Interviewer: The target is the iron-only hydrogenase system regulator from the Terrabacteria group, possibly one domain of it: MDTRVALIGIIVEDPGAVDALNGILHEYSAYIIGRMGIPYRQKHINVISIAVDAPQDCISALSGKIGRLHGVSTKTAYSNVIFSGEQKTQNT

The starting antibody Fv, numbered sequentially along each chain, is: VH: QVQLVQSGAEVKKPGASVKVSCKASGYTFSPGKLNWVRQAPGQGLEWMGWIAPKYGRTNYAQKVQGRVTMTADTSTSTAYMDLRSLRSDDTAVYYCARIKHYDDGLISSVWGQGTTVTVSS VL: DIVMTQTPLSLSVTPGQPASISCKSSQSLVDMLGDTFLYWYLQKPGQPPQLLIYKVSNRASGVPDRFSGSGSGTDFTLKISRVEAEDVGIYYCMQDDGHTLTFGQGTKVEIK

Folding the sequences together gives this model.
């Protein structure tokens, strides 16, 4: 299945969303290749970026789940590169 | 209710391969990971790797990298762990395990019953 | 690679007495959102492991309140306020960094 690399920017304005966000990120952790976060204490928000490598529908599902959280906004930037064929080889 | 049911015990000779199955019931495969963990007699738990079946990905522990293949069949909700070039120190109970976060921060942890693999000459 | 180190490796406890198990990680287990992915498991004789504690201090469903977890960063503790016969087994701490799972060596708890 072809995969893409994307950056998902996440702004957390409601600290009540953190547990739900962590649950979503853990559920998709197989596809998250890197992450960084900046607590912006002056504005009481968290700025988070995650790098993902996954099939397009996986990235869309992840972005959609995050975007449905109250007090959380997200934007996704896609790489132009598509990776073909992470194949599970059955050499028998 | 989620259950993981594993295939039965295996006895193998050094150099052979073994394929252990893990059938999930009570859920469809999620984006989450299914882990494989083994335990040699009298020893602790050793992580072997995971498969994320829904969108397809694997990650293998370095100790078994190159000898292990993890696969899944979504139509039967069954995951497989294939360990090749068996050695006597591969004798262990092999577990499949699923850890899932739910809303409200709750976590579930479901383990298969274990599959004993004995490698002896 | 994260290394998880448990002490002691064995405990022999009189029924009704407390027990305490230490787990140290080679690096911080705190993520960028402030959560700590440190877990405790009990493996009773002849059984697969069962979850006791998640995220340092939260009891899994059905776990008695005599079990408690604490700690932060790299140092964690599981306490049993009064050890009972059904608590016999091997206790493991575990981390899940999203890439790998790493277990401590295990602590065998026995009744005197």
């Amino acid at each position: 299945m072809d995969t893409r690399v994307a950056l998902i920017g996440i702004i957390v304005e409601d600290p009540g969303a953190v547990d739900a966000l962590n649950g979503i990120l853990h559920e998709y952790s197989a596809y998250i290749i890197g992450r960084m976060g900046i607590p912006y204490r002056q504005k009481h928000i968290n700025v988070i970026s995650i790098a993902v490598d996954a099939p397009q529908d996986c990235i869309s599902a992840l972005s959609g789940k995050i975007g449905r959280l109250h007090g959380v906004s997200t934007k996704t930037a896609y790489s132009n590169v598509i990776f073909s064929g992470e194949q599970k080889t059955q050499n028998t | 209710q989620v259950q993981l049911v594993q295939s039965g015990a295996e006895v193998k000779k050094p150099g052979a391969s073994v394929k252990v199955s893990c059938k999930a019931s009570g859920y469809t495969f999620s984006p989450g990971k299914l882990n494989w963990v083994r335990q040699a007699p009298g020893q602790g738990l050793e992580w072997m790797g995971w498969i994320a079946p829904k969108y397809g990905r694997t990650n293998y522990a370095q100790k078994v990298q190159g000898r292990v293949t993890m696969t899944a069949d979504t139509s039967t909700s069954t995951a497989y762990m294939d360990l090749r070039s068996l050695r006597s120190d591969d004798t262990a109970v092999y577990y499949c395990a699923r850890i899932k976060h739910y809303d409200d921060g709750l976590i579930s942890s479901v383990w298969g019953q274990g599959t004993t693999v004995t490698v002896s000459s | 690679d994260i290394v998880m180190t448990q002490t002691p490796l064995s405990l022999s406890v009189t029924p009704g007495q407390p027990a305490s198990i230490s787990c140290k990680s080679s690096q911080s287990l705190v993520d960028m959102l402030g959560d700590t992915f440190l877990y405790w498991y009990l493996q009773k004789p002849g059984q697969p492991p069962q979850l006791l504690i998640y995220k340092v201090s939260n009891r899994a469903s059905g776990v008695p309140d005599r079990f408690s977890g604490s700690g932060s960063g790299t140092d964690f503790t599981l306490k049993i306020s009064r050890v009972e016969a059904e608590d016999v087994g091997i206790y493991y701490c575990m981390q899940d960094d999203g890439h790998t799972l790493t277990f401590g060596q295990g602590t065998k708890v026995e009744i005197k």

Designer: Every structure and outcome here is a computed prediction, untested by experiment.

Interviewer: With H: marking the heavy chain, L: the light chain and no prefix the target, what do H:P31E and H:G32L do in CDR-H1?

Designer: Predicted affinity falls. H:P31 rests against E27 and Y28, whereas glutamate brings a negative charge near E27. H:L32 loses the glycine's backbone hydrogen bond to E27, and the antibody shifts. Either change could be responsible.

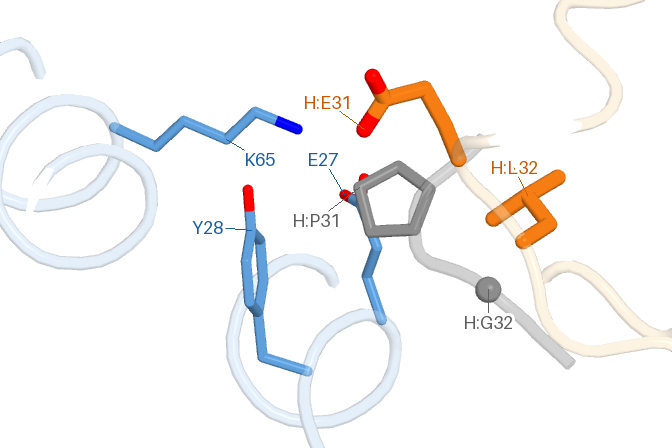
H:P31E and H:G32L near E27, Y28 and K65, with the old binder overlaid on the new pose, old side chains gray, new ones orange and target residues blue. Dashes in these pictures mark polar contacts in a single prediction; the description keeps to bonds found in a majority of the models.

Interviewer: What about H:A52Y in CDR-H2?

Designer: It is predicted to be very harmful. H:A52 makes a backbone hydrogen bond to Y31, and with tyrosine there the antibody has no reliable placement. The ring probably needs more room than this close approach allows.

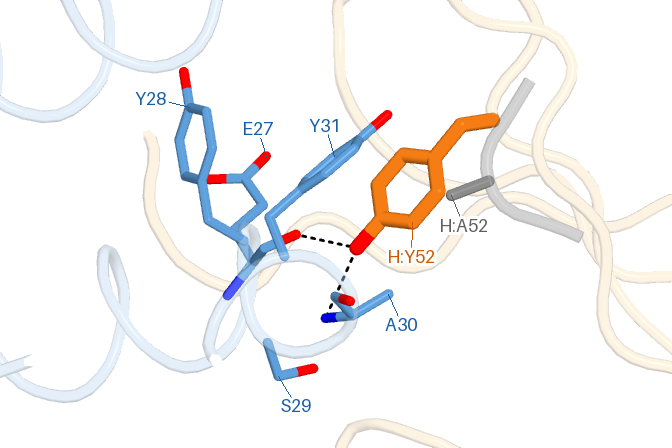
H:A52Y with target residues E27 through Y31.

Interviewer: And H:I51W with H:R57Y?

Designer: The design underperforms badly in silico. H:R57 lies against Y31 and hydrogen-bonds to the D53 backbone, while H:I51 has no stable target contact. No convincing complex forms, perhaps because the arginine is lost or the tryptophan distorts the loop.

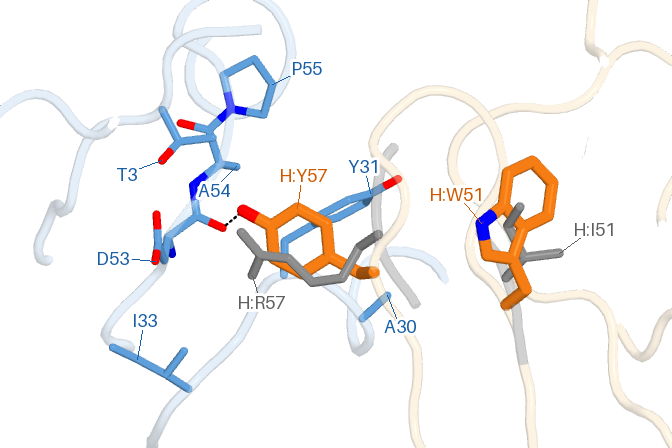
H:R57Y and H:I51W with A30, Y31, D53 and P55.

Interviewer: How does H:P31R fare alongside L:M32Q in CDR-L1?

Designer: The predicted effect is negative. H:R31 gains a salt bridge to E27, though it approaches the positive K65, and the pose moves. L:Q32 keeps the methionine's contacts with R35 and M36 but loses G37 and I48. That lost nonpolar packing may outweigh the salt bridge.

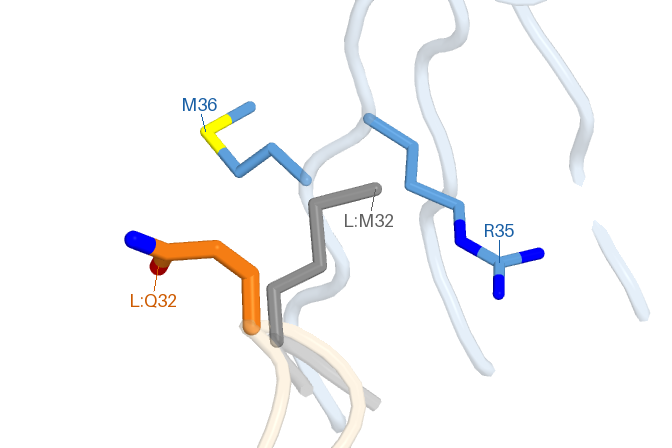
L:M32Q beside R35 and M36, with the old binder overlaid on the new pose.

Interviewer: What happens with H:A52I, H:R57Q and L:Y39M?

Designer: Predicted affinity falls sharply, and the binding geometry becomes uncertain. Both heavy-chain mutations alter residues that meet Y31, while L:Y39 has no consistent contact. Crowding at H:52 would fit the tyrosine result, but the effects cannot be separated.

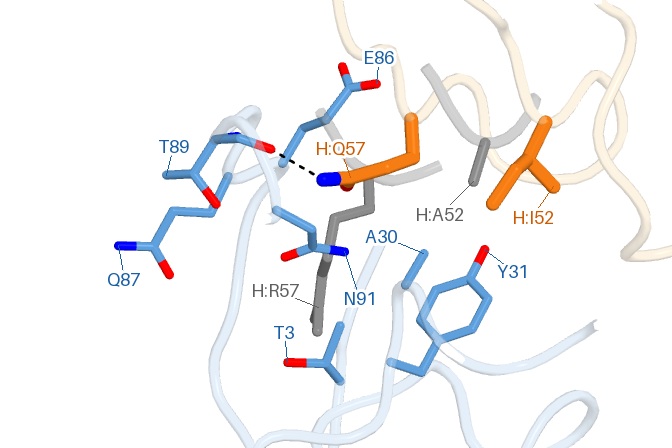
H:R57Q and H:A52I with target residues including T3, A30 and Y31.

Interviewer: And the combination of H:P31V, H:A52L and H:Y55R?

Designer: It is predicted to be strongly harmful, leaving no dependable pose. Besides changing the proline beside E27 and enlarging H:52, it removes a ring that lies against Y31, P55, D57 and C58. The starting design remains the parent sequence, the best so far and the basis for comparison.

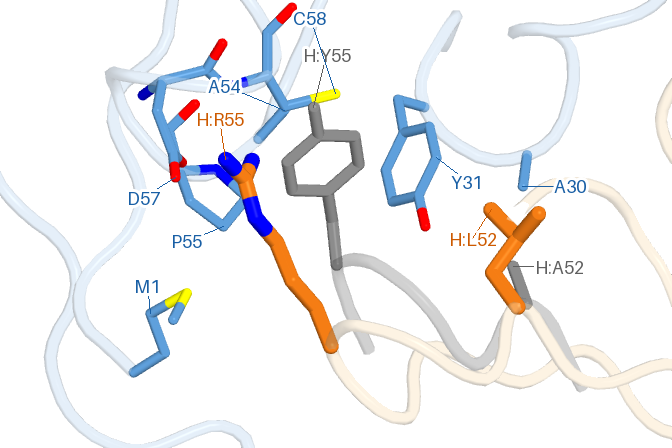
H:Y55R and H:A52L overlaid on the earlier pose, near Y31, P55, D57 and C58.

Interviewer: What do H:H101Y in CDR-H3 and L:G98F in CDR-L3 do?

Designer: Predicted affinity rises, and both enter the parent sequence. L:G98 only grazes S29, but phenylalanine reaches L25, H26, S29, I32 and R35. H:Y101 gives up the histidine's packing and hydrogen bond with H26, which now bonds to H:K100. The surface covered by phenylalanine is a plausible source of the gain, although neither mutation appears alone.

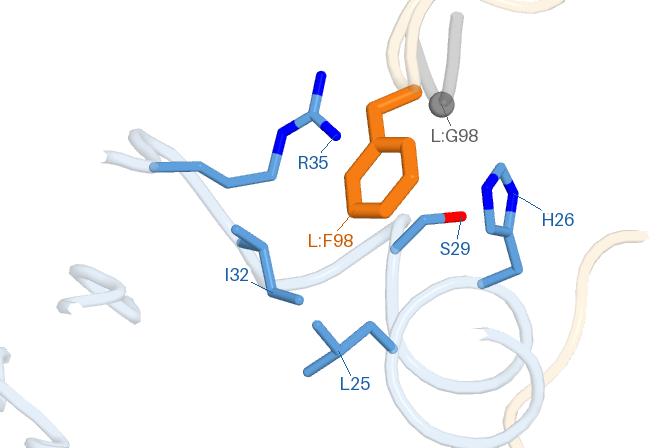
L:G98F with L25, H26, S29, I32 and R35.

Interviewer: What about H:D103E in CDR-H3?

Designer: It is predicted to be harmless, with essentially no change. Neither acid holds a steady contact with the target, so the extra length seems to offer nothing. L:L33 loses contact with L21, and the parent sequence keeps aspartate.

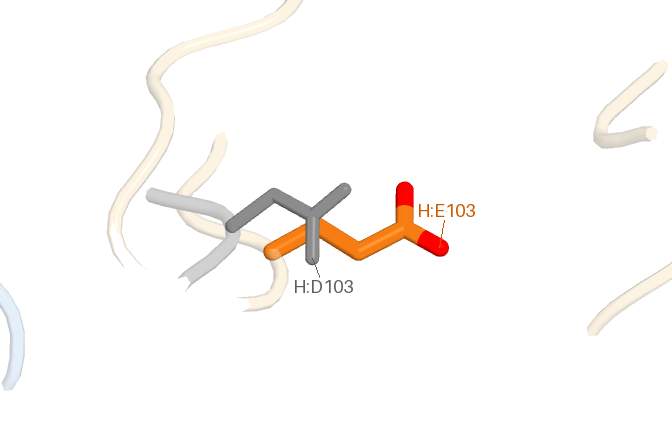
H:D103E, with no target residue close enough to draw.

Interviewer: How do H:K33H, H:Y55K and L:F37L fare?

Designer: They underperform severely in silico. In the parent sequence, H:K33 hydrogen-bonds to S29 and touches A30, H:Y55 covers the Y31 patch, and L:F37 meets N22 and H26. With all of these altered, no trustworthy pose remains to show which matters most.

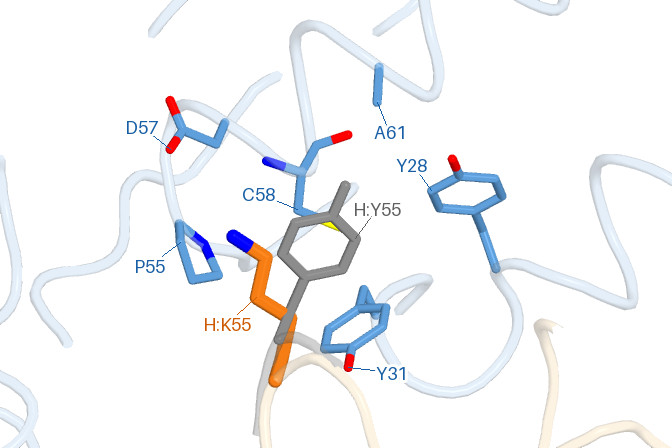
H:Y55K overlaid on the earlier pose, near Y31, P55, D57 and C58.

Interviewer: And H:G56V with L:K55N in CDR-L2?

Designer: The pair is predicted to be harmful. Asparagine loses the lysine's salt bridge to D19, and valine loses the glycine's backbone hydrogen bond to Y31. H:P31 gains a backbone bond to Y31, but L:L33 comes away from L21 and N22. A looser light-chain hold on that helix may contribute.

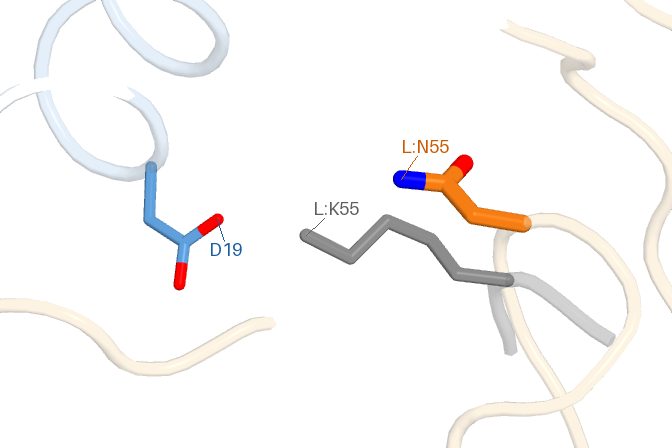
L:K55N with target D19.

Interviewer: What follows from H:A52L, H:Y55I and L:L33E?

Designer: The predicted effect is strongly negative, with no reliable complex. L:L33 normally sits among V18, L21, N22 and I48, a largely hydrophobic setting where a carboxylate should be costly. Bulk at H:52 and loss of the H:Y55 ring are also plausible causes.

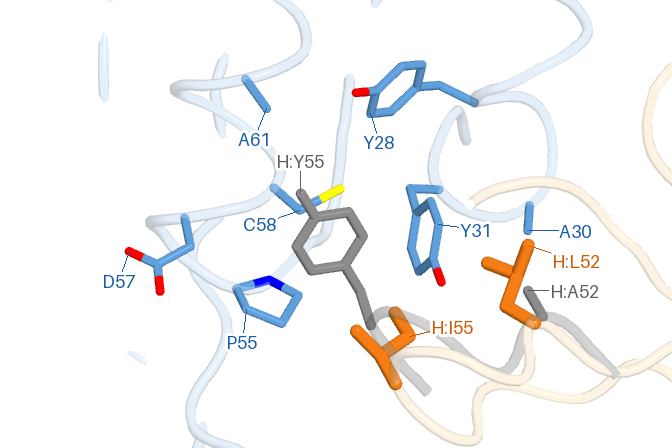
H:Y55I and H:A52L overlaid on the earlier pose, near A30, Y31, P55 and C58.

Interviewer: What about H:Y55D with H:G56A?

Designer: Predicted affinity falls. Aspartate retains only P55 from the tyrosine's broad patch, and both positions lose their backbone hydrogen bonds to Y31. The H:G32 bond to E27 also goes. H:K54 picks up a salt bridge to D57 and contact with C58, apparently too little to compensate.

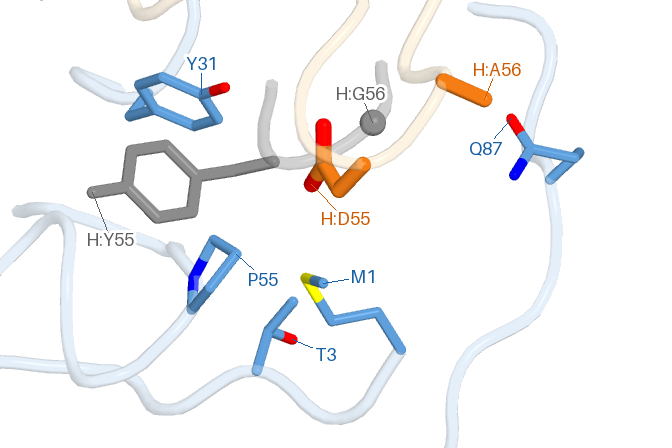
H:Y55D and H:G56A near Y31 and P55, with the old binder overlaid on the new pose.

Interviewer: And H:K33D, L:L33I and L:F37Y together?

Designer: This design is predicted to be very harmful and cannot be placed with confidence. It reverses a charge beside S29, changes side-chain branching against L21 and I48, and adds a hydroxyl near N22 and H26. Even the conservative substitutions could matter in a close fit.

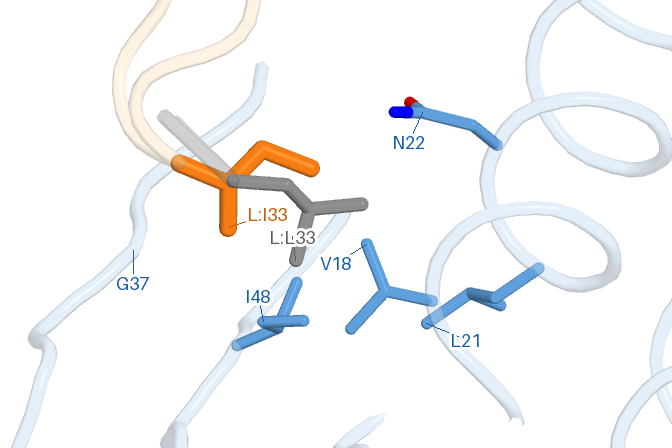
L:L33I overlaid on the earlier pose, with V18, L21, N22, G37 and I48.

Interviewer: What does H:Y102S do in CDR-H3?

Designer: It outperforms the parent sequence in silico and is carried forward. Tyrosine lies against G23 and H26, whereas serine merely brushes D19. H26 now meets H:Y101 and hydrogen-bonds to L:D96 in place of H:K100. H:R57 gains A30, while L:L33 loses N22 and L:F98 loses I32. The smaller residue may let its neighbours settle better around H26.

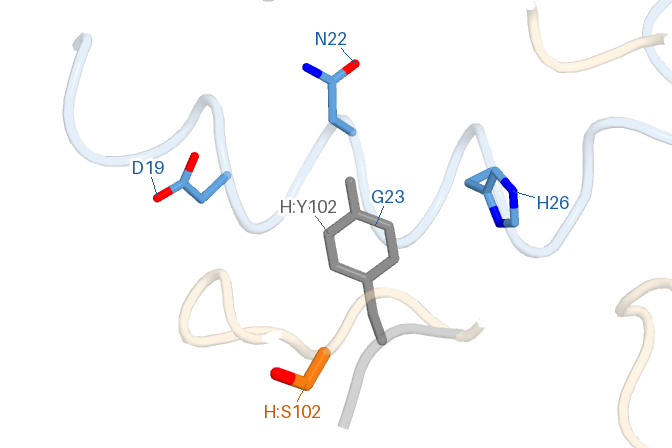
H:Y102S with D19, N22, G23 and H26.

Interviewer: How about H:K33P in CDR-H1?

Designer: Its predicted effect is negative. Proline only skims H26 and S29, losing the lysine's hydrogen bond to S29 and contact with A30. The backbone bonds from H:A52 and H:Y55 to Y31 disappear too, suggesting that lysine helps position the adjacent loop.

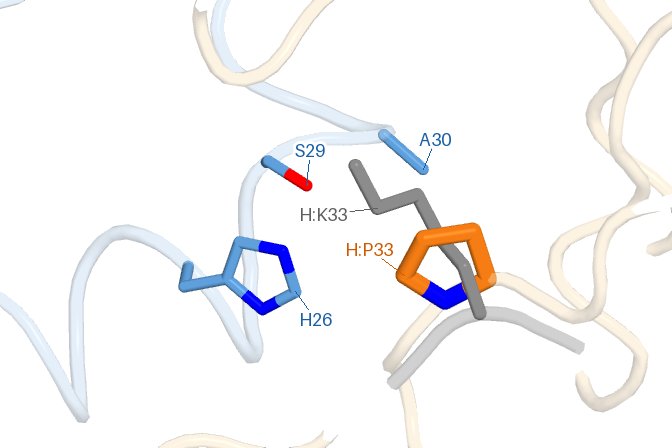
H:K33P with H26, S29 and A30.

Interviewer: And H:Y101A, H:D103T and H:G105I, all in CDR-H3?

Designer: The design underperforms in silico. Alanine still touches H26, threonine turns a glancing contact with D19 into packing and hydrogen bonds, and isoleucine loses only a faint touch on D19. L:D31 also gains a bond to N22. These contacts do not explain the decline.

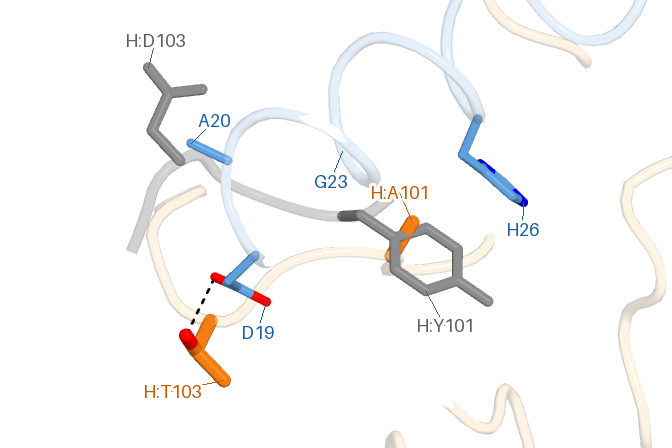
H:Y101A and H:D103T with D19, A20, G23 and H26.

Interviewer: What happens with H:P31R, H:G56I and L:D31Q?

Designer: Predicted affinity rises, and all three are kept. H:R31 again forms a salt bridge to E27 while sitting near K65. L:Q31 trades the aspartate's marginal contact with N22 for a hydrogen bond to R35, and H:I56 loses the glycine's slight touch on Y31. H:Y55 gains contact with M1 and a bond to D57, although backbone bonds to E27 and Y31 are lost. Since H:P31R also occurs in a design that underperforms, it cannot take the credit alone.

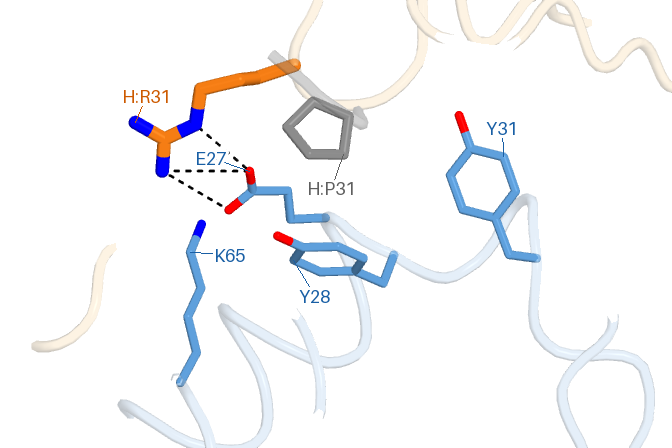
H:P31R with E27, Y28, Y31 and K65.

Interviewer: Which design is best overall?

Designer: That one, carrying H:P31R, H:G56I, H:H101Y, H:Y102S, L:D31Q and L:G98F. It far outperforms the start in silico, and its interface is confidently modelled. Its sequence is: VH: QVQLVQSGAEVKKPGASVKVSCKASGYTFSRGKLNWVRQAPGQGLEWMGWIAPKYIRTNYAQKVQGRVTMTADTSTSTAYMDLRSLRSDDTAVYYCARIKYSDDGLISSVWGQGTTVTVSS VL: DIVMTQTPLSLSVTPGQPASISCKSSQSLVQMLGDTFLYWYLQKPGQPPQLLIYKVSNRASGVPDRFSGSGSGTDFTLKISRVEAEDVGIYYCMQDDFHTLTFGQGTKVEIK

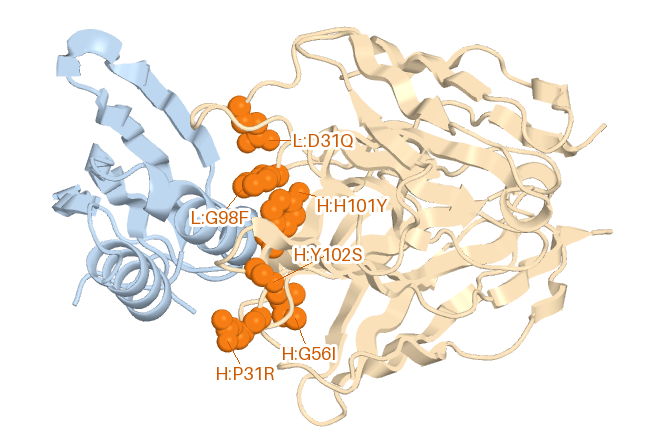
The final complex, with the target pale blue, the binder pale orange and side chains that differ from the start as orange spheres.

Interviewer: What does this target want from a binder?

Designer: The predictions favor aromatic cover in two places: H:Y55 over Y31, P55 and C58, and L:F98 against L25, H26 and R35. They also favor hydrophobic L:M32 and L:L33 around I48, with H:W50 against A30 and L:F37 against N22. Polar partners complete the modelled interface: H:K33 for S29, H:R57 for D53, L:K55 for D19, H:R31 for E27, L:Q31 for R35 and L:D96 for H26.

Single mutations give the clearest predicted preferences: alanine over tyrosine at H:52, lysine over proline at H:33, and serine over tyrosine at H:102. The rest depend on combined mutations or contacts alone. With that caution, the predictions favor avoiding bulk at H:52, an acid beside E27, polar replacements near I48, and loss of the H:Y55 ring or of the lysine facing D19.